Target, bacterial bacteriohemerythrin: MQRFAWTEQLQTGVPMIDIQHKELVCAVNDLADAIEQGRGSAAIKQLIAFMKYYAEWHFGNEESCAEKYQCPLAEVNRCAHKQFIEMIEELQQQYRDSQADAAIATQIHGKLADWLVNHIMKIDKQIGQHICAHASG

Starting nanobody (VHH): QVQLQESGGGLVQSGGSLRLSCAASRNISSFYVVGWYRQAPGNQRELVASIFLLGGILYVDSVKGRFTISRDIAENTVYLQMNSLNPEDTAVYYCKGQEYTGRGLFDYWGKGTQVTVSS

Here is the predicted structure of the unmutated complex.
């Protein structure tokens, strides 16, 4: 399964956001490890639930920053975050309905990983650039 | 019910060092972030340093290079090593743990420990 290394390309320039993004990347990689090691459905369910709750917490912090600095992409970002939470909840249900099928767990990992990296690169970096420009001015 | 207890405060001369401890009544790995805050008389409580769930660390600019946050998971304790102290560091220092669950966001504060830096 694919692992993501944290690189400078993922940095938004806002230290709190960057730390939380690094932790989400680690969590995605931990999910991949758990699936490949065959750690069982309880561990996989716990990791997916952790990623959902950590993401919700992180999104709250990020959305508060974007609102504080009146970022142009604040609403687009909020909508994307809502769609992500809906996606992970649906994937949790599919995993339960499949009786914890390992192939579904692998699908979940792939969707979470792809979403996270694409979201950081396409939206969060622009929000970070706006915050940095307005925090210094 | 989580309890946080700070210790290690006291009176120290300018240029001196102190190490604060924040002991938690349960596993500190349940917190997404543990932070040290301080409040000087007449001021609002302000963040000093944070340590995040997987070990990420944030410092405010005024303490960078002088303060070090760390944790010992086995001891359920977060530390703040404060070096090169100056009178502007005089404040009550508070430990805060934050967790997020399906039931929402929960903040847990310690009672604080006084740090006084004499000139």
């Amino acid at each position: 399964m694919q692992r993501f290394a944290w690189t400078e390309q993922l940095q938004t320039g806002v230290p709190m956001i960057d730390i939380q993004h690094k932790e989400l990347v680690c969590a995605v990689n931990d999910l991949a490890d758990a699936i490949e090691q065959g750690r069982g459905s309880a561990a996989i369910k716990q990791l997916i639930a952790f990623m959902k709750y950590y993401a919700e917490w992180h999104f709250g912090n990020e959305e508060s920053c974007a609102e504080k600095y009146q970022c142009p992409l604040a609403e687009v970002n909020r909508c994307a975050h809502k769609q992500f939470i809906e996606m992970i909840e649906e994937l949790q249900q599919q995993y339960r309905d499949s009786q914890a099928d390992a192939a579904i767990a692998t699908q979940i990992h792939g969707k979470l990983a792809d979403w996270l990296v694409n979201h950081i690169m396409k939206i969060d970096k622009q929000i970070g650039q706006h915050i940095c420009a307005h925090a210094s001015g | 019910q989580v309890q946080l207890q700070e210790s290690g405060g006291g009176l120290v001369q300018s240029g001196g060092s102190l190490r604060l401890s924040c002991a938690a009544s349960r596993n500190i790995s349940s917190f997404y972030v543990v932070g040290w805050y301080r409040q000087a008389p007449g001021n609002q409580r302000e963040l000093v340093a944070s340590i995040f769930l997987l070990g990420g660390i944030l410092y405010v600019d005024s303490v960078k290079g002088r303060f070090t946050i760390s944790r010992d998971i086995a001891e359920n304790t977060v530390y703040l090593q404060m070096n090169s102290l100056n009178p502007e560091d005089t404040a009550v220092y508070y430990c805060k743990g934050q967790e997020y669950t399906g039931r929402g966001l929960f903040d847990y504060w310690g009672k604080g420990t006084q740090v006084t830096v004499s000139s």

The site was a helical surface of the target, with P15, M16, I19, Q20, E23, C26 and A27 in one stretch and F50, Y53, Y54, E56 and W57 in another. The nanobody's CDR2 met the first stretch and reached into the second, whose aromatic rings also contacted CDR1 and CDR3. Numbering is sequential along each chain and follows no antibody scheme. All structures and outcomes here were computed, with no binding measurements behind them.

Each candidate was compared with the parent sequence, the best design up to that point. Mutations are always in the nanobody.

F52P/I57V/L105N replaced F52 in CDR2, which lay against target M16, I19, Q20 and W57, and two residues that only grazed I19 and W57, respectively. The candidate ranked far lower, and its complex could not be modelled reliably. Trading a well-placed ring for a backbone-constraining proline was a plausible cause, though not tested alone.

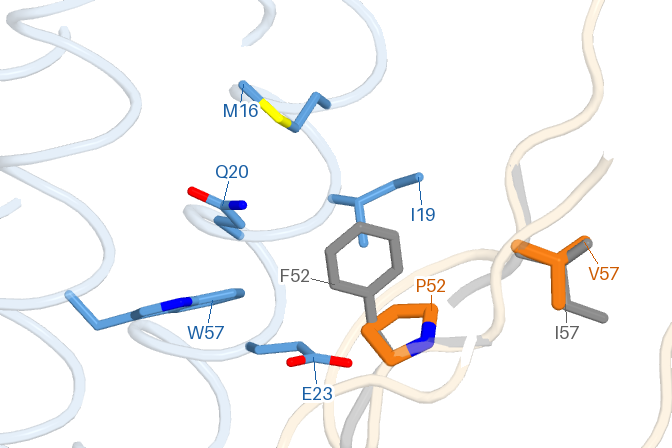
F52P and I57V overlaid on the parent pose near target M16, I19, Q20, E23 and W57, with old side chains gray, new ones orange and target residues blue. These views use one predicted model apiece and draw its polar contacts as dashes; some don't hold up in repeat predictions, and the text doesn't count them.

Y32L/F52A/Y100F changed a residue in each CDR. Besides F52, it affected Y32, which contacted target Y53, Y54 and W57, and Y100, which touched Y53, E56 and W57 and hydrogen-bonded to E56. Predicted affinity decreased sharply, and no dependable pose emerged. The lost rings and the missing hydroxyl could all have contributed.

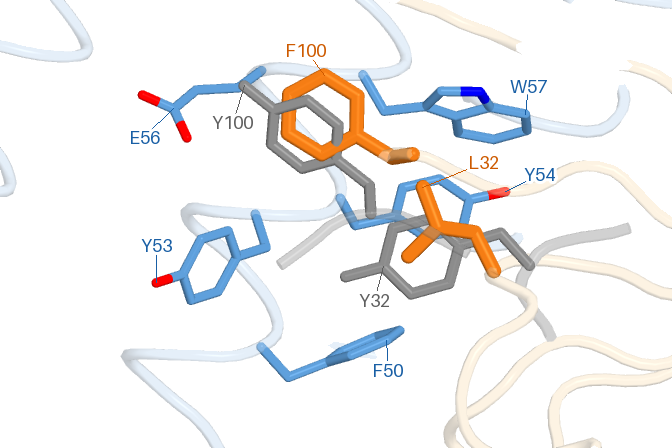
Y100F and Y32L with target F50, Y53, Y54, E56 and W57.

Y32N/V33S/I57P altered Y32, its CDR1 neighbor V33, which rested on target W57, and the peripheral I57. It ranked much worse, with an uncertain binding mode. Small polar residues probably covered the aromatic patch poorly, and proline may have distorted CDR2.

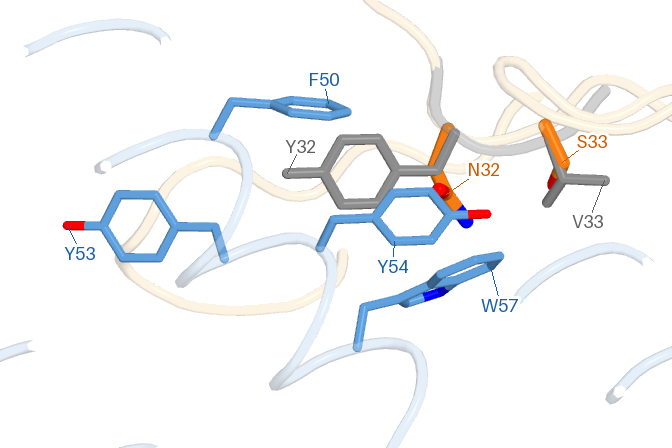
Y32N and V33S overlaid on the parent pose by target F50, Y53, Y54 and W57.

L54H replaced a CDR2 leucine that touched target E23 and C26 and made a backbone hydrogen bond to E23. It was predicted to be strongly deleterious. Histidine kept those contacts and added hydrogen bonds to E23 and D30, but the pose shifted. Although nanobody Y100 reached F50, L53 left F50 and Y54, and Q98 lost its hydrogen bond to W57. The new polar contacts apparently could not offset the disturbed fit.

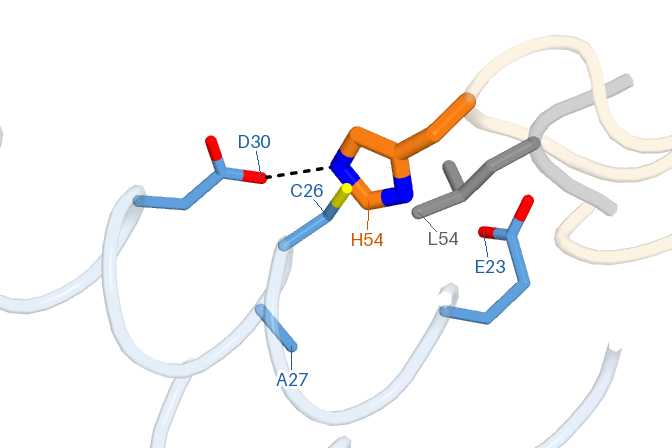
L54H with target E23, C26, A27 and D30.

V33I/G55R/G102Y enlarged the valine on target W57 and two glycines, G55 at the edge of E23 and G102 at the edge of Y53. This candidate ranked far lower and could not be placed with confidence. Crowding was possible at any of these positions.

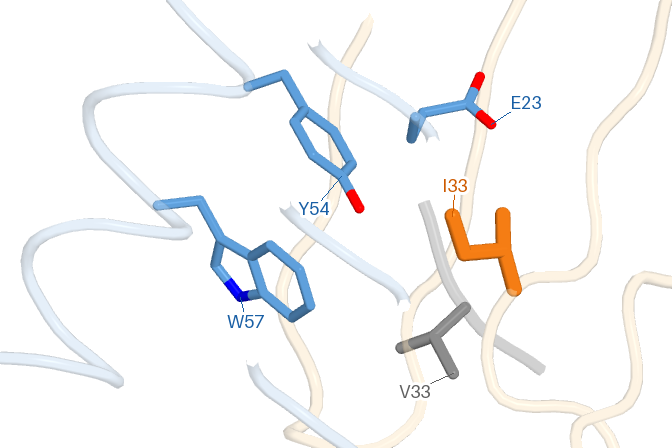
V33I with target E23, Y54 and W57.

V33E changed only the valine against target W57. Predicted affinity fell steeply, leaving no trustworthy pose. A carboxylate is costly to bury against an indole ring, which suggested that this position needed a compact nonpolar side chain.

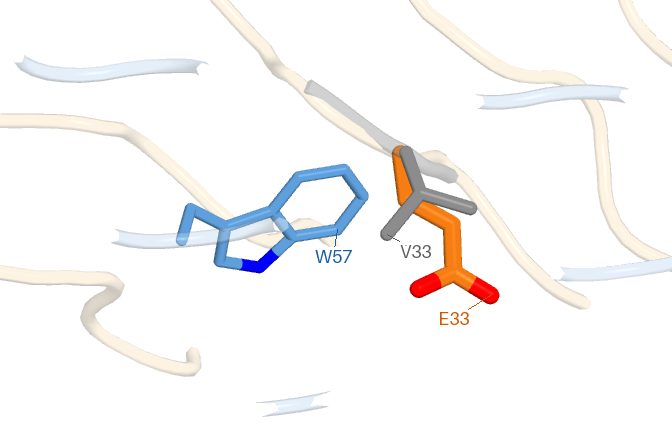
V33E overlaid on the parent pose next to target W57.

L53V/L58W/G102K shortened L53, which touched target F50 and Y54 and hydrogen-bonded to E23 through its backbone. It also replaced L58, which skimmed P15 and I19, and G102, which skimmed Y53. The candidate ranked higher and became the parent sequence. V53 held F50 and Y54 without the E23 bond, W58 settled against M16 and I19, and K102 lay along Y53. Elsewhere in the nanobody, F52 gained contact with E23, L54 with F50, and the G55 backbone bonded to E23. Broader nonpolar coverage and a reseated CDR2 may have explained the gain, but this candidate could not apportion the credit.

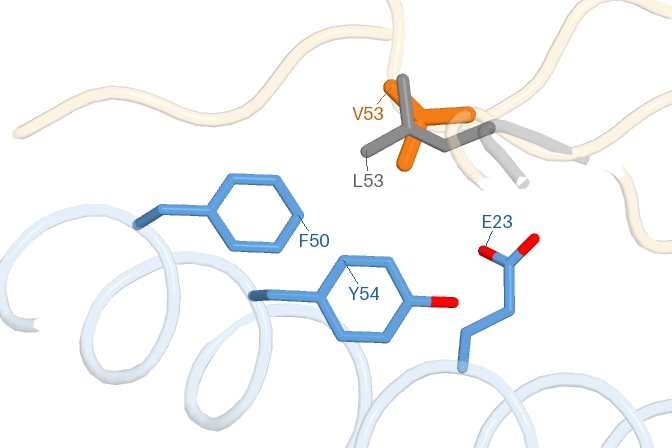
L53V with target E23, F50 and Y54.

I57G removed a CDR2 side chain that had only slight contact with target I19. It ranked far worse, and the model found no reliable placement. The contacts did not explain this; isoleucine may have supported the nanobody's own loop structure.

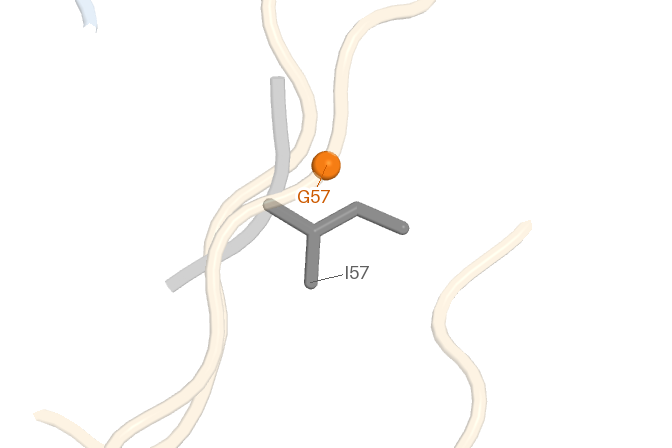
I57G, with no target residue close enough to be drawn.

S50R/G55L/G56Y put large side chains at S50, which brushed target M16, and at G55 and G56, whose backbones both hydrogen-bonded to E23 in this parent. The set was predicted to be highly deleterious and gave no credible complex. Glycine allows tight turns, so replacing the pair may have disrupted the backbone around E23.

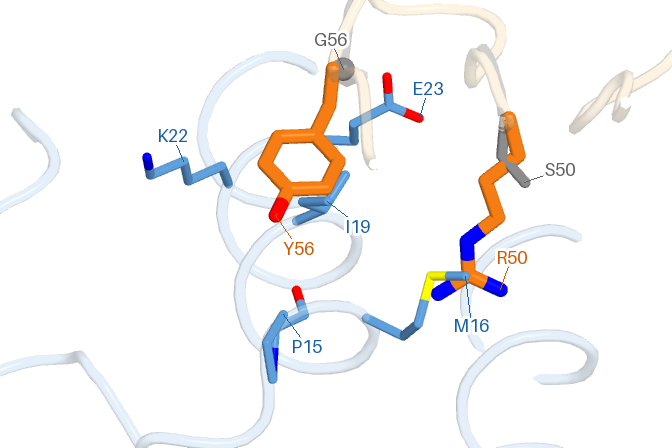
G56Y and S50R overlaid on the parent pose near target P15, M16, I19, K22 and E23.

Y32F removed the hydroxyl from the CDR1 ring, which by then touched target F50, Y53, Y54 and W57. Predicted affinity increased, and the mutation joined the parent sequence. F32 touched the same residues, so the contacts alone did not account for the gain. The hydroxyl had no hydrogen bond to the target, and phenylalanine was probably easier to bury among these rings.

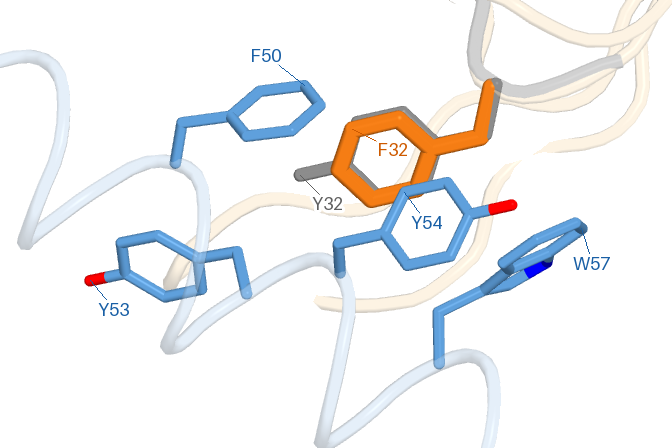
Y32F with target F50, Y53, Y54 and W57.

G55A/G56D/Y100N changed the glycines bonded to target E23 and the tyrosine spanning Y53, E56 and W57. The candidate ranked much lower. A55 lost its E23 bond, while D56 kept its own and formed a salt bridge with K22, but sat close to the like charge of E23. N100 retained only W57, and nanobody L54 and K102 lost A27 and Y53, respectively. These losses and the repulsion likely outweighed the salt bridge.

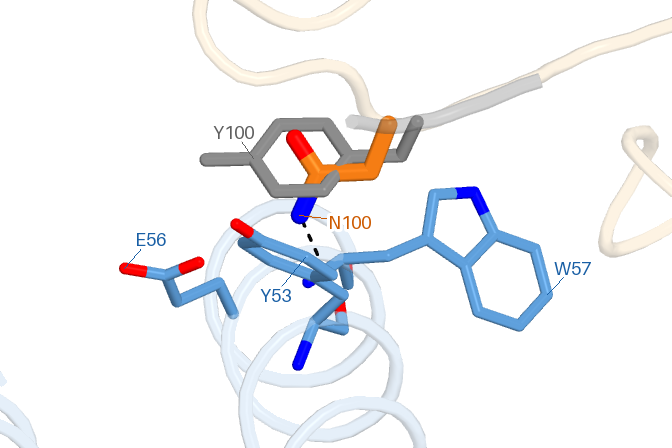
Y100N with target Y53, E56 and W57.

L54S shrank the leucine that now contacted target E23, A27 and F50, with its backbone still bonded to E23. A large decrease in affinity was predicted, and the pose became uncertain. Serine was presumably too small and polar to fill the space between A27 and F50.

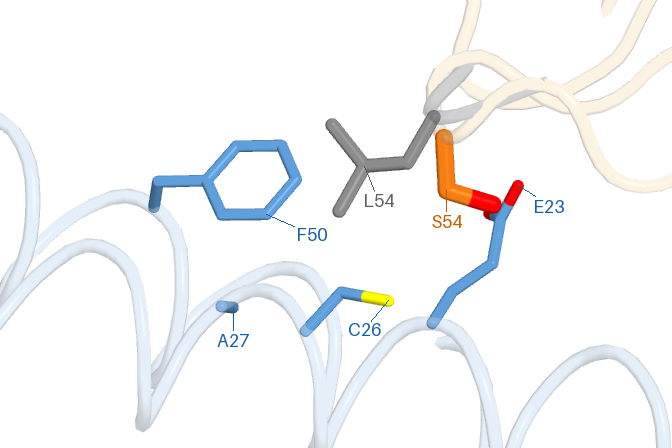
L54S overlaid on the parent pose by target E23, C26, A27 and F50.

F52N/W58F/T101F altered both CDR2 rings on target M16 and I19, of which F52 also reached Q20, E23 and W57, along with T101 at the fringe of Y53. It ranked far worse and yielded no convincing pose. Reduced cover over M16 and I19 was a possible reason.

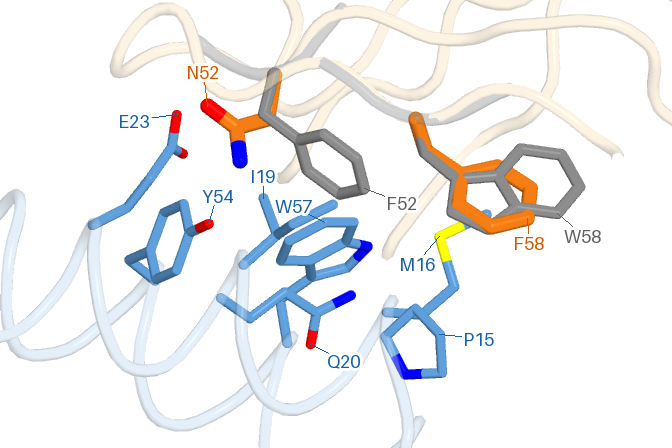
F52N and W58F overlaid on the parent pose near target P15, M16, I19, Q20, E23, Y54 and W57.

F52H/G56D/T101A again changed the widely connected F52 and the marginal T101, this time with the E23-bonded G56. The combination was predicted to be very deleterious, and its orientation was unresolved. Histidine's polar ring may have suited M16 and I19 poorly, and aspartate may have been repelled by E23.

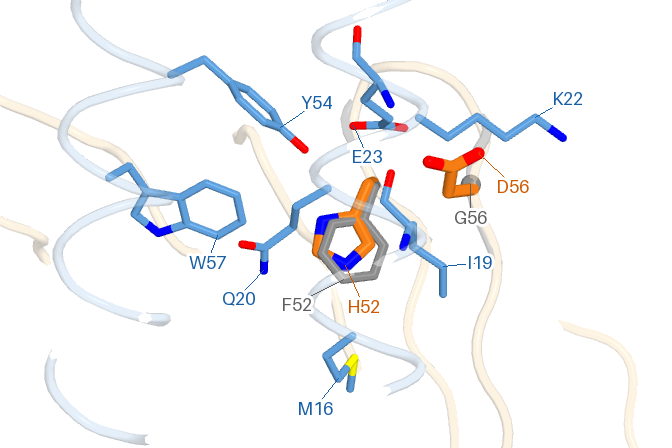
F52H and G56D overlaid on the parent pose near target M16, I19, Q20, K22, E23, Y54 and W57.

F32Q/F52N/W58N substituted amides for the rings covering the target's aromatic patch and its M16 and I19. The candidate ranked far below the parent, with no reliable complex. It had probably given up too much hydrophobic surface.

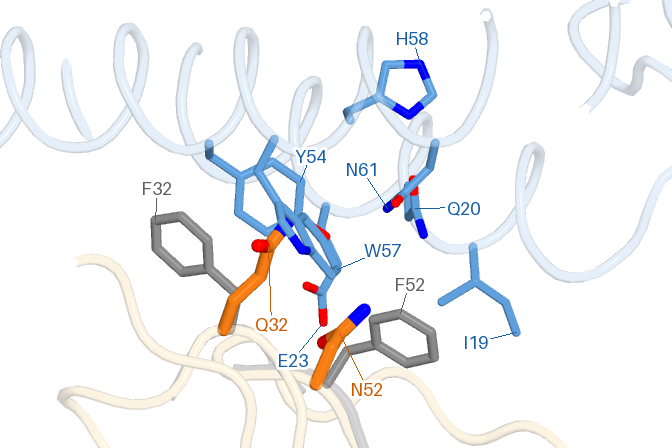
F52N and F32Q overlaid on the parent pose near target I19, Q20, E23, Y54, W57, H58 and N61.

L54F/Y100V/T101V changed the leucine by target E23, A27 and F50, the tyrosine bonded to E56, and the threonine grazing Y53. Predicted affinity dropped substantially. F54 kept E23 and A27 but exchanged F50 for C26. V100 touched F50 and Y53 while losing E56 and W57, and V101 stayed marginal. Either the larger residue at 54 or the smaller one at 100 could have spoiled the fit.

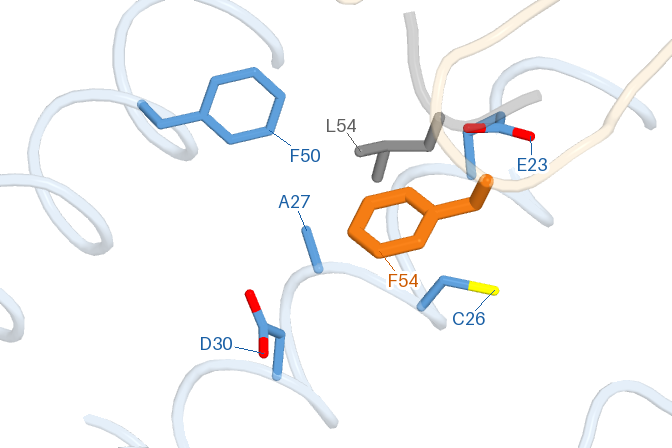
L54F with target E23, C26, A27, D30 and F50.

L54F alone tested the same leucine, against target E23, A27 and F50, with CDR3 unchanged. It too ranked much worse. F54 kept all the leucine's contacts and added C26, yet nanobody Y100 lost its hydrogen bond to E56. As with histidine, a ring here seemed to disturb distant contacts.

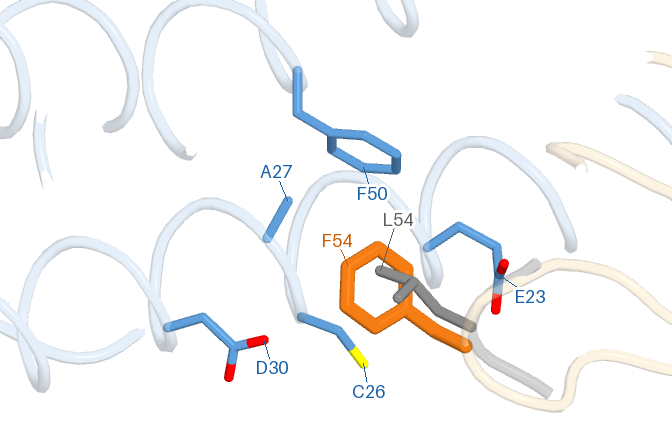
L54F as a single mutation, with target E23, C26, A27, D30 and F50.

K102G restored glycine in place of the lysine lying along target Y53. It was predicted to be about neutral, and the parent kept K102. Glycine made only glancing contact with Y53, so the lysine evidently added little. The earlier gain therefore more likely came from L53V, L58W or both.

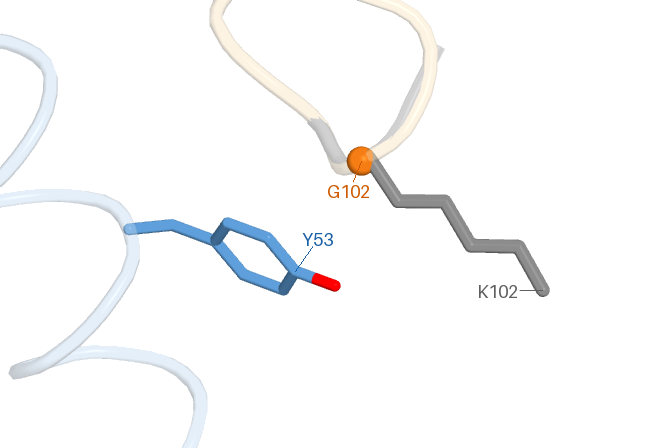
K102G next to target Y53.

The best design carried Y32F/L53V/L58W/G102K. It ranked far better than the starting nanobody, and its interface was predicted with confidence.

Final sequence: QVQLQESGGGLVQSGGSLRLSCAASRNISSFFVVGWYRQAPGNQRELVASIFVLGGIWYVDSVKGRFTISRDIAENTVYLQMNSLNPEDTAVYYCKGQEYTKRGLFDYWGKGTQVTVSS

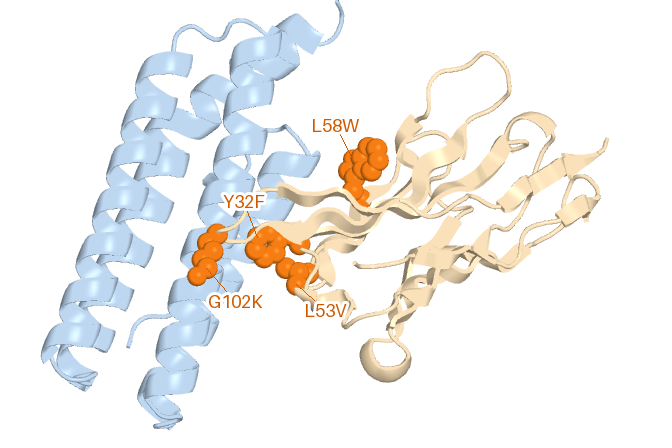
The whole final complex, with the target pale blue, the nanobody pale orange and side chains that differ from the start as orange spheres.

Overall, the predictions favored close nonpolar coverage of two target patches. On F50, Y53, Y54 and W57, nanobody position 32 did better with phenylalanine than tyrosine, alongside compact valines at 33 and 53. Y100 and Q98 supplied hydrogen bonds to target E56 and W57. Over target M16 and I19, the favored design placed the rings of F52 and W58, although neither position was varied alone.

Around target E23, the predictions favored backbone hydrogen bonds from nanobody L54, G55 and G56, with leucine at 54 preferred to serine, histidine or phenylalanine. I57 was worth keeping despite its slight contact, whereas position 102 tolerated lysine or glycine. The predictions argued against a negative charge at 33 and, less directly, against swapping the interface rings for small or polar residues or replacing the CDR2 glycines. An added hydrogen bond or salt bridge did not rescue candidates that lost existing packing.